# Side-chain changes in a minibinder against a DUF4176 protein

The target is a DUF4176 domain-containing protein from Bacillota, and the sequence here may cover just one domain of it.

Target sequence: MSQDIHNTDSLLPVGSVVILKGLDQTIMIYGRMQRQLGKSILWDYVGCPYPQGFLSEDYNIFFNHNQVYQTLFKGYETETELELREKLVEKFKQ

The starting minibinder, 76 residues long: GHNFEITEELVAQFTDNGQYFLAGAGPDIIIAVAQLEDGSYEIEVNDAGGELLEEPRYARTLREAVRIARELKAAQ

Backbone model:
């Protein structure tokens, strides 16, 4: 978990659509607290191109919160999403 | 859409982590830059369905890869 995740509210919900610094491809977050296969780095997010959606694993983008330039849409937040968000932050907080 | 200039630093930020650098061109075209295992670069132009619109281009250096990516983006 990057240092930019200060508490549970800092982590964006899945379904959020963002612009990353320097990337002219809009990204939708579909996973959080993820590692790339075979790598030890923990990323805050994984996303796919928006509006295209998942094209292939090669087109997935792993990134941290400090790379977000703008949040265009904040994903759907419910009690169960907030419960999961808290568990993710707690699980990877060391 | 967005108006970021493609730069060596930004492309390297993604390719150094074994990821593609992506740049959207128009509503449904993605330009992708990947670093290959030999340290060279592959540049692809894909449509919204993930199909190549042309044969991939190759570059020996990051600087050349960025130049090609900028050219392909401008051509869309």
């Amino acid at each position: 978990m990057s240092q930019d995740i200060h508490n549970t509210d800092s982590l964006l919900p899945v379904g959020s659509v963002v612009i990353l610094k320097g990337l002219d491809q809009t990204i939708m977050i579909y996973g959080r607290m993820q590692r790339q296969l075979g790598k030890s780095i923990l990323w805050d997010y994984v996303g796919c191109p928006y509006p295209q959606g998942f094209l292939s694993e090669d087109y997935n983008i792993f990134f941290n919160h400090n790379q977000v330039y703008q949040t265009l849409f904040k994903g759907y937040e419910t009690e169960t999403e907030l419960e999961l968000r808290e568990k993710l932050v707690e699980k990877f907080k060391q | 859409g967005h108006n970021f200039e493609i730069t060596e630093e930004l492309v390297a930020q993604f390719t150094d982590n074994g990821q593609y650098f992506l740049a959207g061109a128009g509503p449904d075209i993605i330009i992708a830059v990947a670093q290959l295992e030999d340290g060279s670069y592959e540049i692809e132009v894909n449509d919204a369905g993930g199909e190549l619109l042309e044969e991939p281009r190759y570059a020996r250096t990051l600087r050349e890869a960025v130049r090609i990516a900028r050219e392909l983006k401008a051509a869309q």

The site is mostly loops. One target stretch runs from K21 to T26 and includes L23 and D24. Another carries D58 and Y59 and leads into a strand bearing I61 and F62.

All structures here are computed, and every verdict on binding is a prediction drawn from a modelled interface, not a measurement. Each mutant is made from, and compared with, the best design so far, called the working design.

## 1. F14L

Introduced into this binder, F14L is predicted to be a large setback for binding. F14, in the binder's first helix, rests against target L23 and I61. With leucine, the complex cannot be modelled reliably, perhaps because the smaller side chain underfills that hydrophobic patch. F14 stays.

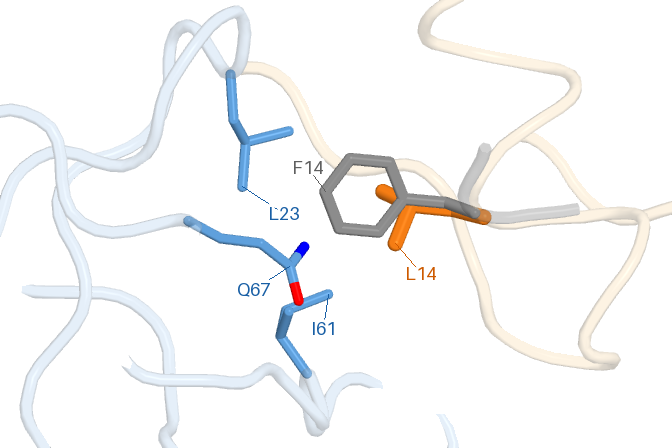
F14L beside target L23, I61 and Q67, with the old side chain gray, the new one orange and target residues blue. Throughout, dashed lines are the polar contacts of just the one model drawn; the text goes by what most predictions agree on, which may be fewer bonds.

## 2. A23Y

With A23Y, predicted binding deteriorates versus the working design. A23, in the binder's first strand, only grazes target D24 and Q25. The mutant has no dependable placement, so it is only an inference that a long aromatic side chain fits poorly beside this loop. The change is dropped.

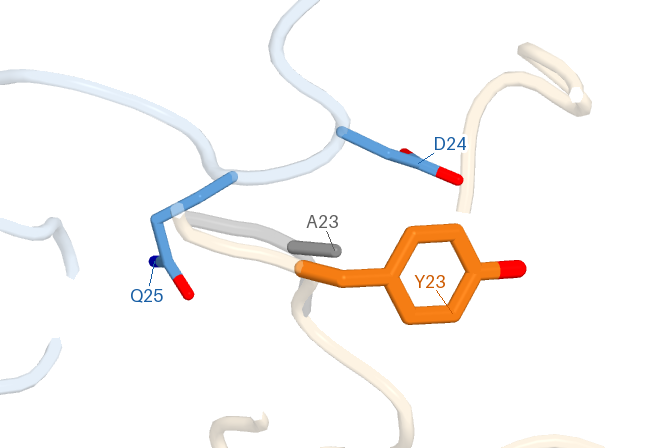
A23Y with target D24 and Q25.

## 3. N17T and Q19L

The N17T/Q19L mutant, modelled with the target, is seemingly a much weaker binder. N17, in the binder's first helix, makes a backbone hydrogen bond to target Q36 and leans on W43. Binder loop residue Q19 lies against target F62 and hydrogen-bonds to its backbone.

No convincing complex emerges. Leucine's side chain cannot hydrogen-bond, and threonine may strain the helix, but either change could be responsible. Neither is kept.

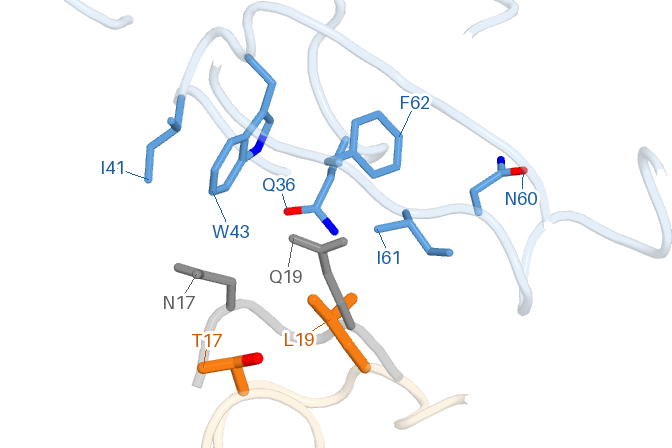
N17T and Q19L among target residues including Q36, W43 and F62.

## 4. N46L

N46L is predicted to be a neutral change for binding. N46, in the binder's third strand, touches target Y59 and hydrogen-bonds to it. Leucine keeps the contact without the bond, and its nonpolar surface may compensate. Elsewhere, binder F4 gains contact with target L20, while binder Y20 loses its hydrogen bond to target D58 and binder I30 leaves Y59. The working design is unchanged.

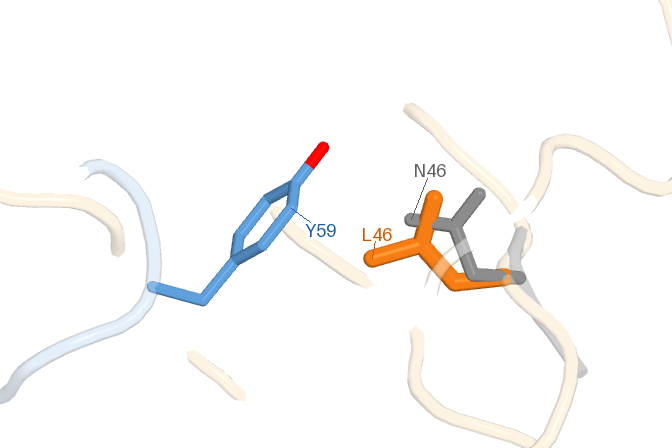
N46L next to target Y59.

## 5. Q13S

With Q13S, computed binding falls below that of the working design. Q13, in the binder's first helix, has only marginal contact with target Q67, and the mutant's placement is uncertain. The contacts explain little, though serine's lower helix propensity may matter. Q13 stays.

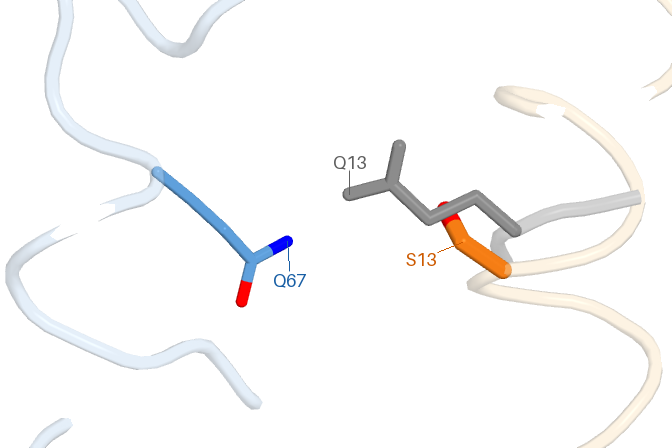
Q13S near target Q67.

## 6. F21R and E44R

Modelled with the target, the F21R/E44R mutant appears to be a weaker binder. F21, in the binder's first strand, sits against target L23, while E44, in its third, hydrogen-bonds to target Y59. The mutant yields no trustworthy complex. The arginines put charge at a hydrophobic contact and replace a hydrogen-bond acceptor, and either could hurt. Both are discarded.

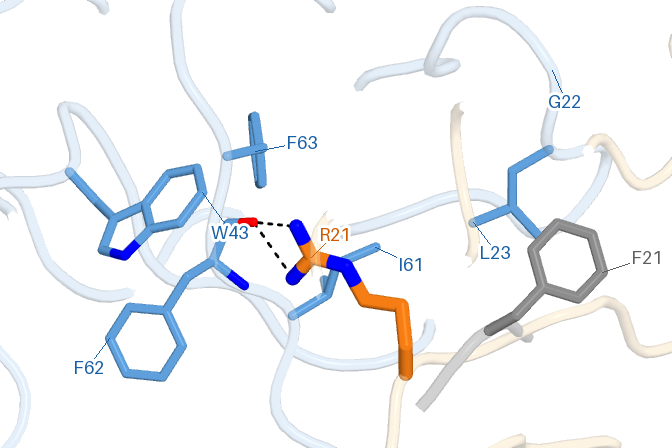
F21R with target residues including G22, L23 and I61.

## 7. H2R and L22R

Introduced together, H2R and L22R are a major predicted setback for binding. H2, in the binder's N-terminal loop, touches target I19. L22, in its first strand, nestles among target Q25, Y59 and I61. Burying a charge there is plausibly costly, but with paired changes and no reliable structure, the cause remains open. Neither carries forward.

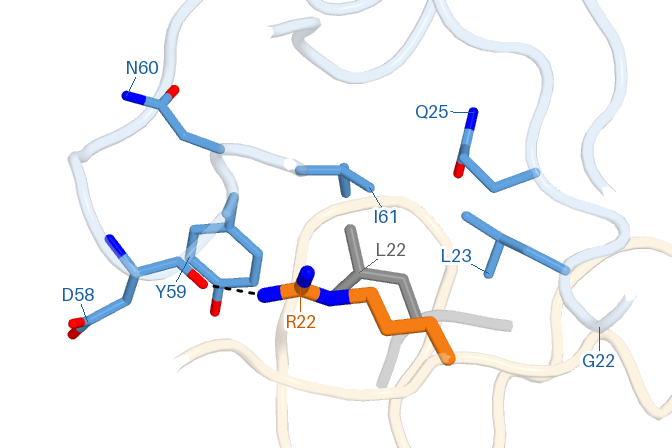
L22R with target residues including Q25, Y59 and I61.

## 8. F21I

With F21I, predicted binding deteriorates sharply versus the working design. The binder loses the ring that lies against target L23 and can no longer be placed with confidence. Isoleucine is hydrophobic too, which suggests that phenylalanine's reach or flat shape matters. F21 stays.

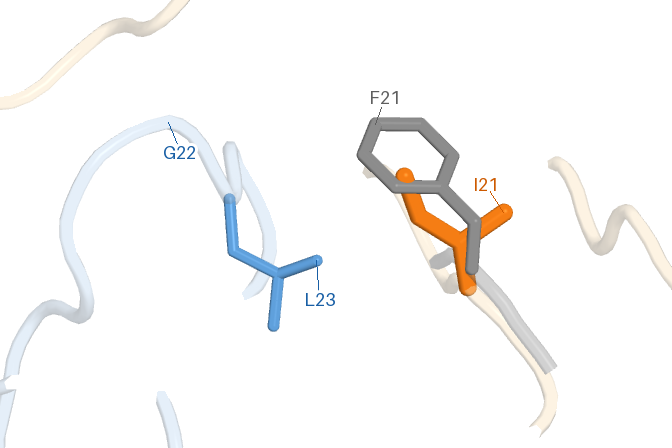
F21I laid onto the earlier design's pose, with target G22 and L23.

## 9. L22F

The L22F mutant, modelled in complex, looks like a far weaker binder. Leucine fits among target Q25, Y59 and I61, whereas phenylalanine gives no credible arrangement. The space probably cannot take a larger, rigid ring. L22 stays.

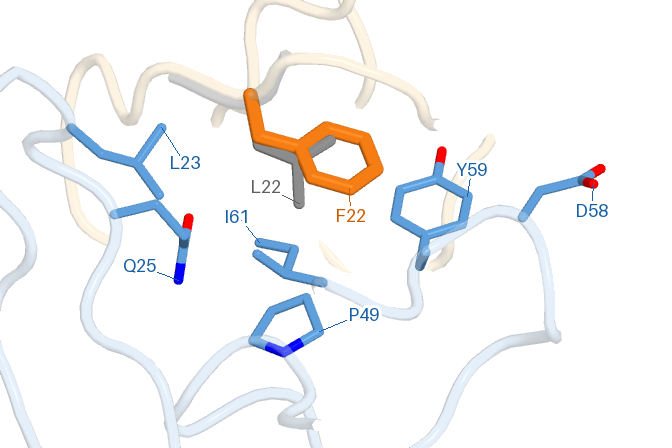
L22F amid target residues including Q25, Y59 and I61.

## 10. N46I

In this binder, N46I is a predicted improvement for binding. Isoleucine keeps the contact with target Y59 but gives up the hydrogen bond. Binder N3 and Y20 also lose hydrogen bonds to target D24 and D58, respectively, and binder I30 leaves Y59.

These losses do not explain a gain. Since leucine is neutral here, hydrophobicity alone seems insufficient, and isoleucine's beta branching may suit the strand better. N46I joins the working design.

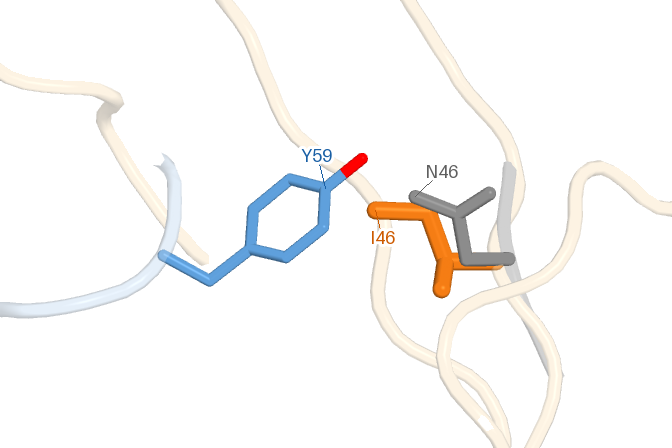
N46I next to target Y59.

## 11. A23I

With A23I, predicted binding improves over the working design. Like alanine, isoleucine only brushes target D24 and Q25, although binder N3 regains its backbone hydrogen bond to D24. A compact, beta-branched residue may support the strand without needing the room that tyrosine does. A23I is kept.

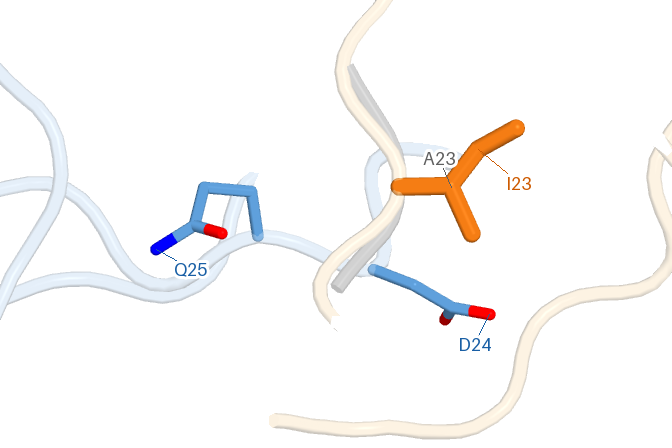
A23I with target D24 and Q25.

## 12. G49Y

The G49Y mutant, modelled with the target, is seemingly no different as a binder. This binder loop position hardly reaches target L55 as either glycine or tyrosine, so the ring apparently adds little useful surface. The working design keeps glycine.

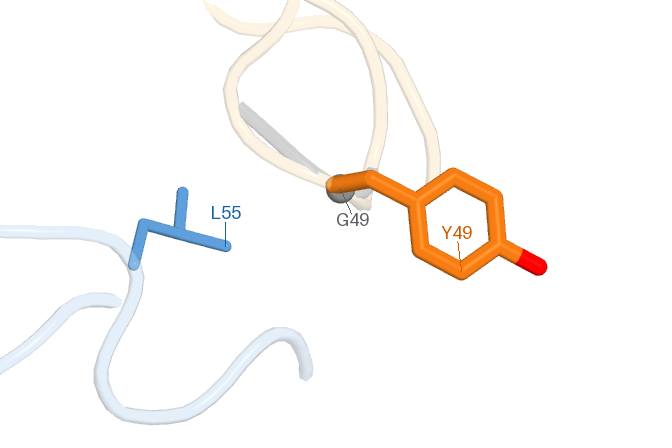
G49Y near target L55.

## 13. N17Q

Introduced into the working design, N17Q is predicted to be neutral for binding. Glutamine preserves the backbone hydrogen bond to target Q36 and the contact with W43. It loses a backbone hydrogen bond that N17 makes to target K39 in this design, and binder N3 loses its bond to target D24. Those bonds appear dispensable, but the change is not adopted.

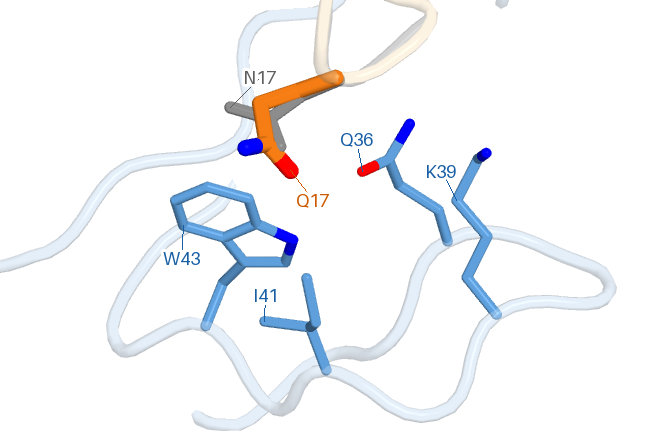
N17Q with target Q36, K39, I41 and W43.

## 14. I30H

With I30H, computed binding drops far below that of the working design. I30, in the binder's second strand, fits against target Q25, P49 and Q52. Histidine leaves the binding mode unresolved. Its polar ring is likely a poor substitute for a branched aliphatic group beside the proline. I30 stays.

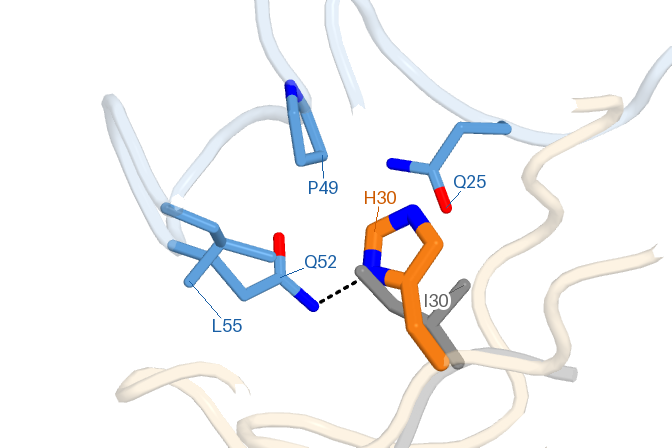
I30H with target Q25, P49, Q52 and L55.

## 15. Y20R

The Y20R mutant, modelled in complex, is seemingly a stronger binder. Tyrosine in this binder loop lies against target D58 and Y59. Arginine retains both contacts and adds a salt bridge to D58 and a hydrogen bond to its backbone. Pairing charges without sacrificing packing probably explains the gain. Y20R carries forward.

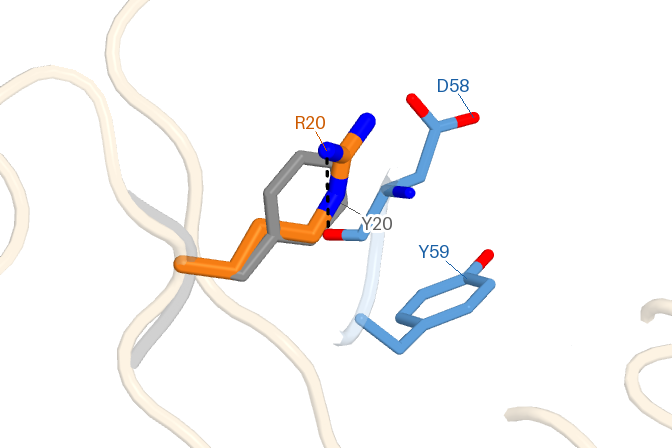
Y20R beside target D58 and Y59.

## 16. G50Y

In this binder, G50Y is a predicted setback for binding. Binder loop residue G50 only skims target L55, whereas tyrosine settles against both L55 and Y59. The added contact does not account for the result, but the loop may need glycine's backbone freedom. G50 stays.

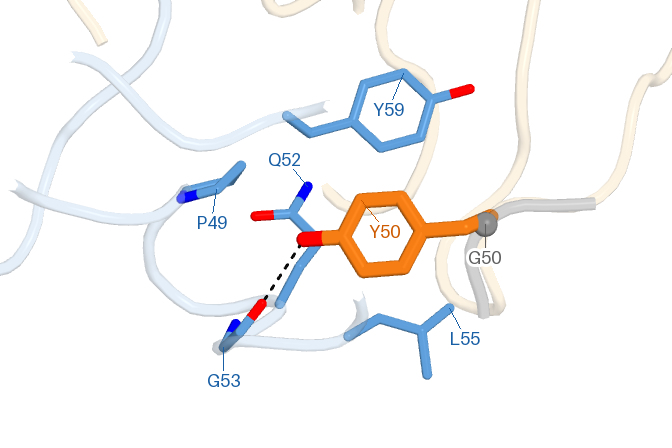
G50Y with target residues including L55 and Y59.

## 17. L10A and G49Y

With L10A and G49Y together, predicted binding improves over the working design. In the binder's first helix, alanine keeps leucine's contact with target G22, while binder Y49 remains at the fringe of target L55. Binder G24 gains a backbone-to-backbone hydrogen bond with target D24, as binder F4 loses its backbone bond and packing there.

G49Y alone is neutral in an earlier background, hinting that the smaller residue at position 10 lets the interface resettle. However, L10A is never tested alone, so the credit belongs to the pair. Both are kept.

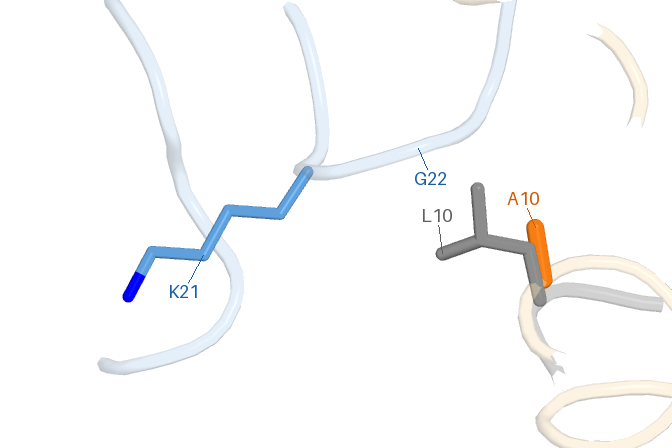
L10A beside target K21 and G22.

## The resulting design

The best design overall carries L10A, Y20R, A23I, N46I and G49Y. It is predicted to bind far better than the start, and its interface is modelled with confidence.

Final sequence: GHNFEITEEAVAQFTDNGQRFLIGAGPDIIIAVAQLEDGSYEIEVIDAYGELLEEPRYARTLREAVRIARELKAAQ

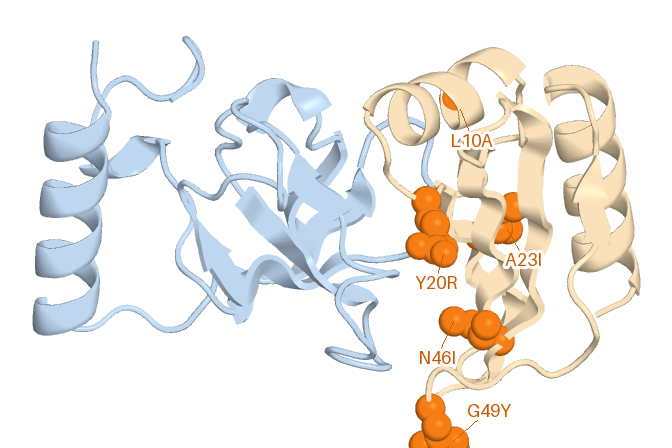
The whole final complex, with the target pale blue, the binder pale orange and side chains that differ from the start as orange spheres.

## What this target wants from a binder

The predictions favor a closely fitted hydrophobic center: binder F14 and F21 against target L23, binder L22 among target Q25, Y59 and I61, and binder I30 beside target P49. Around it, they favor isoleucine at binder strand positions 23 and 46, and arginine at 20 to pair with target D58. Alanine at 10 and tyrosine at 49 are favored together.

The modelled polar contacts also link binder Q19 to target F62, binder E44 to target Y59, and binder G24 and K73 to target D24, though their individual contributions are untested.

The predictions disfavor swapping the rings at binder positions 14 or 21 for smaller aliphatic groups, placing rings at 22, 23, 30 or 50, and shortening Q13 to serine. Arginine in the hydrophobic center also looks risky, although that evidence comes only from paired changes.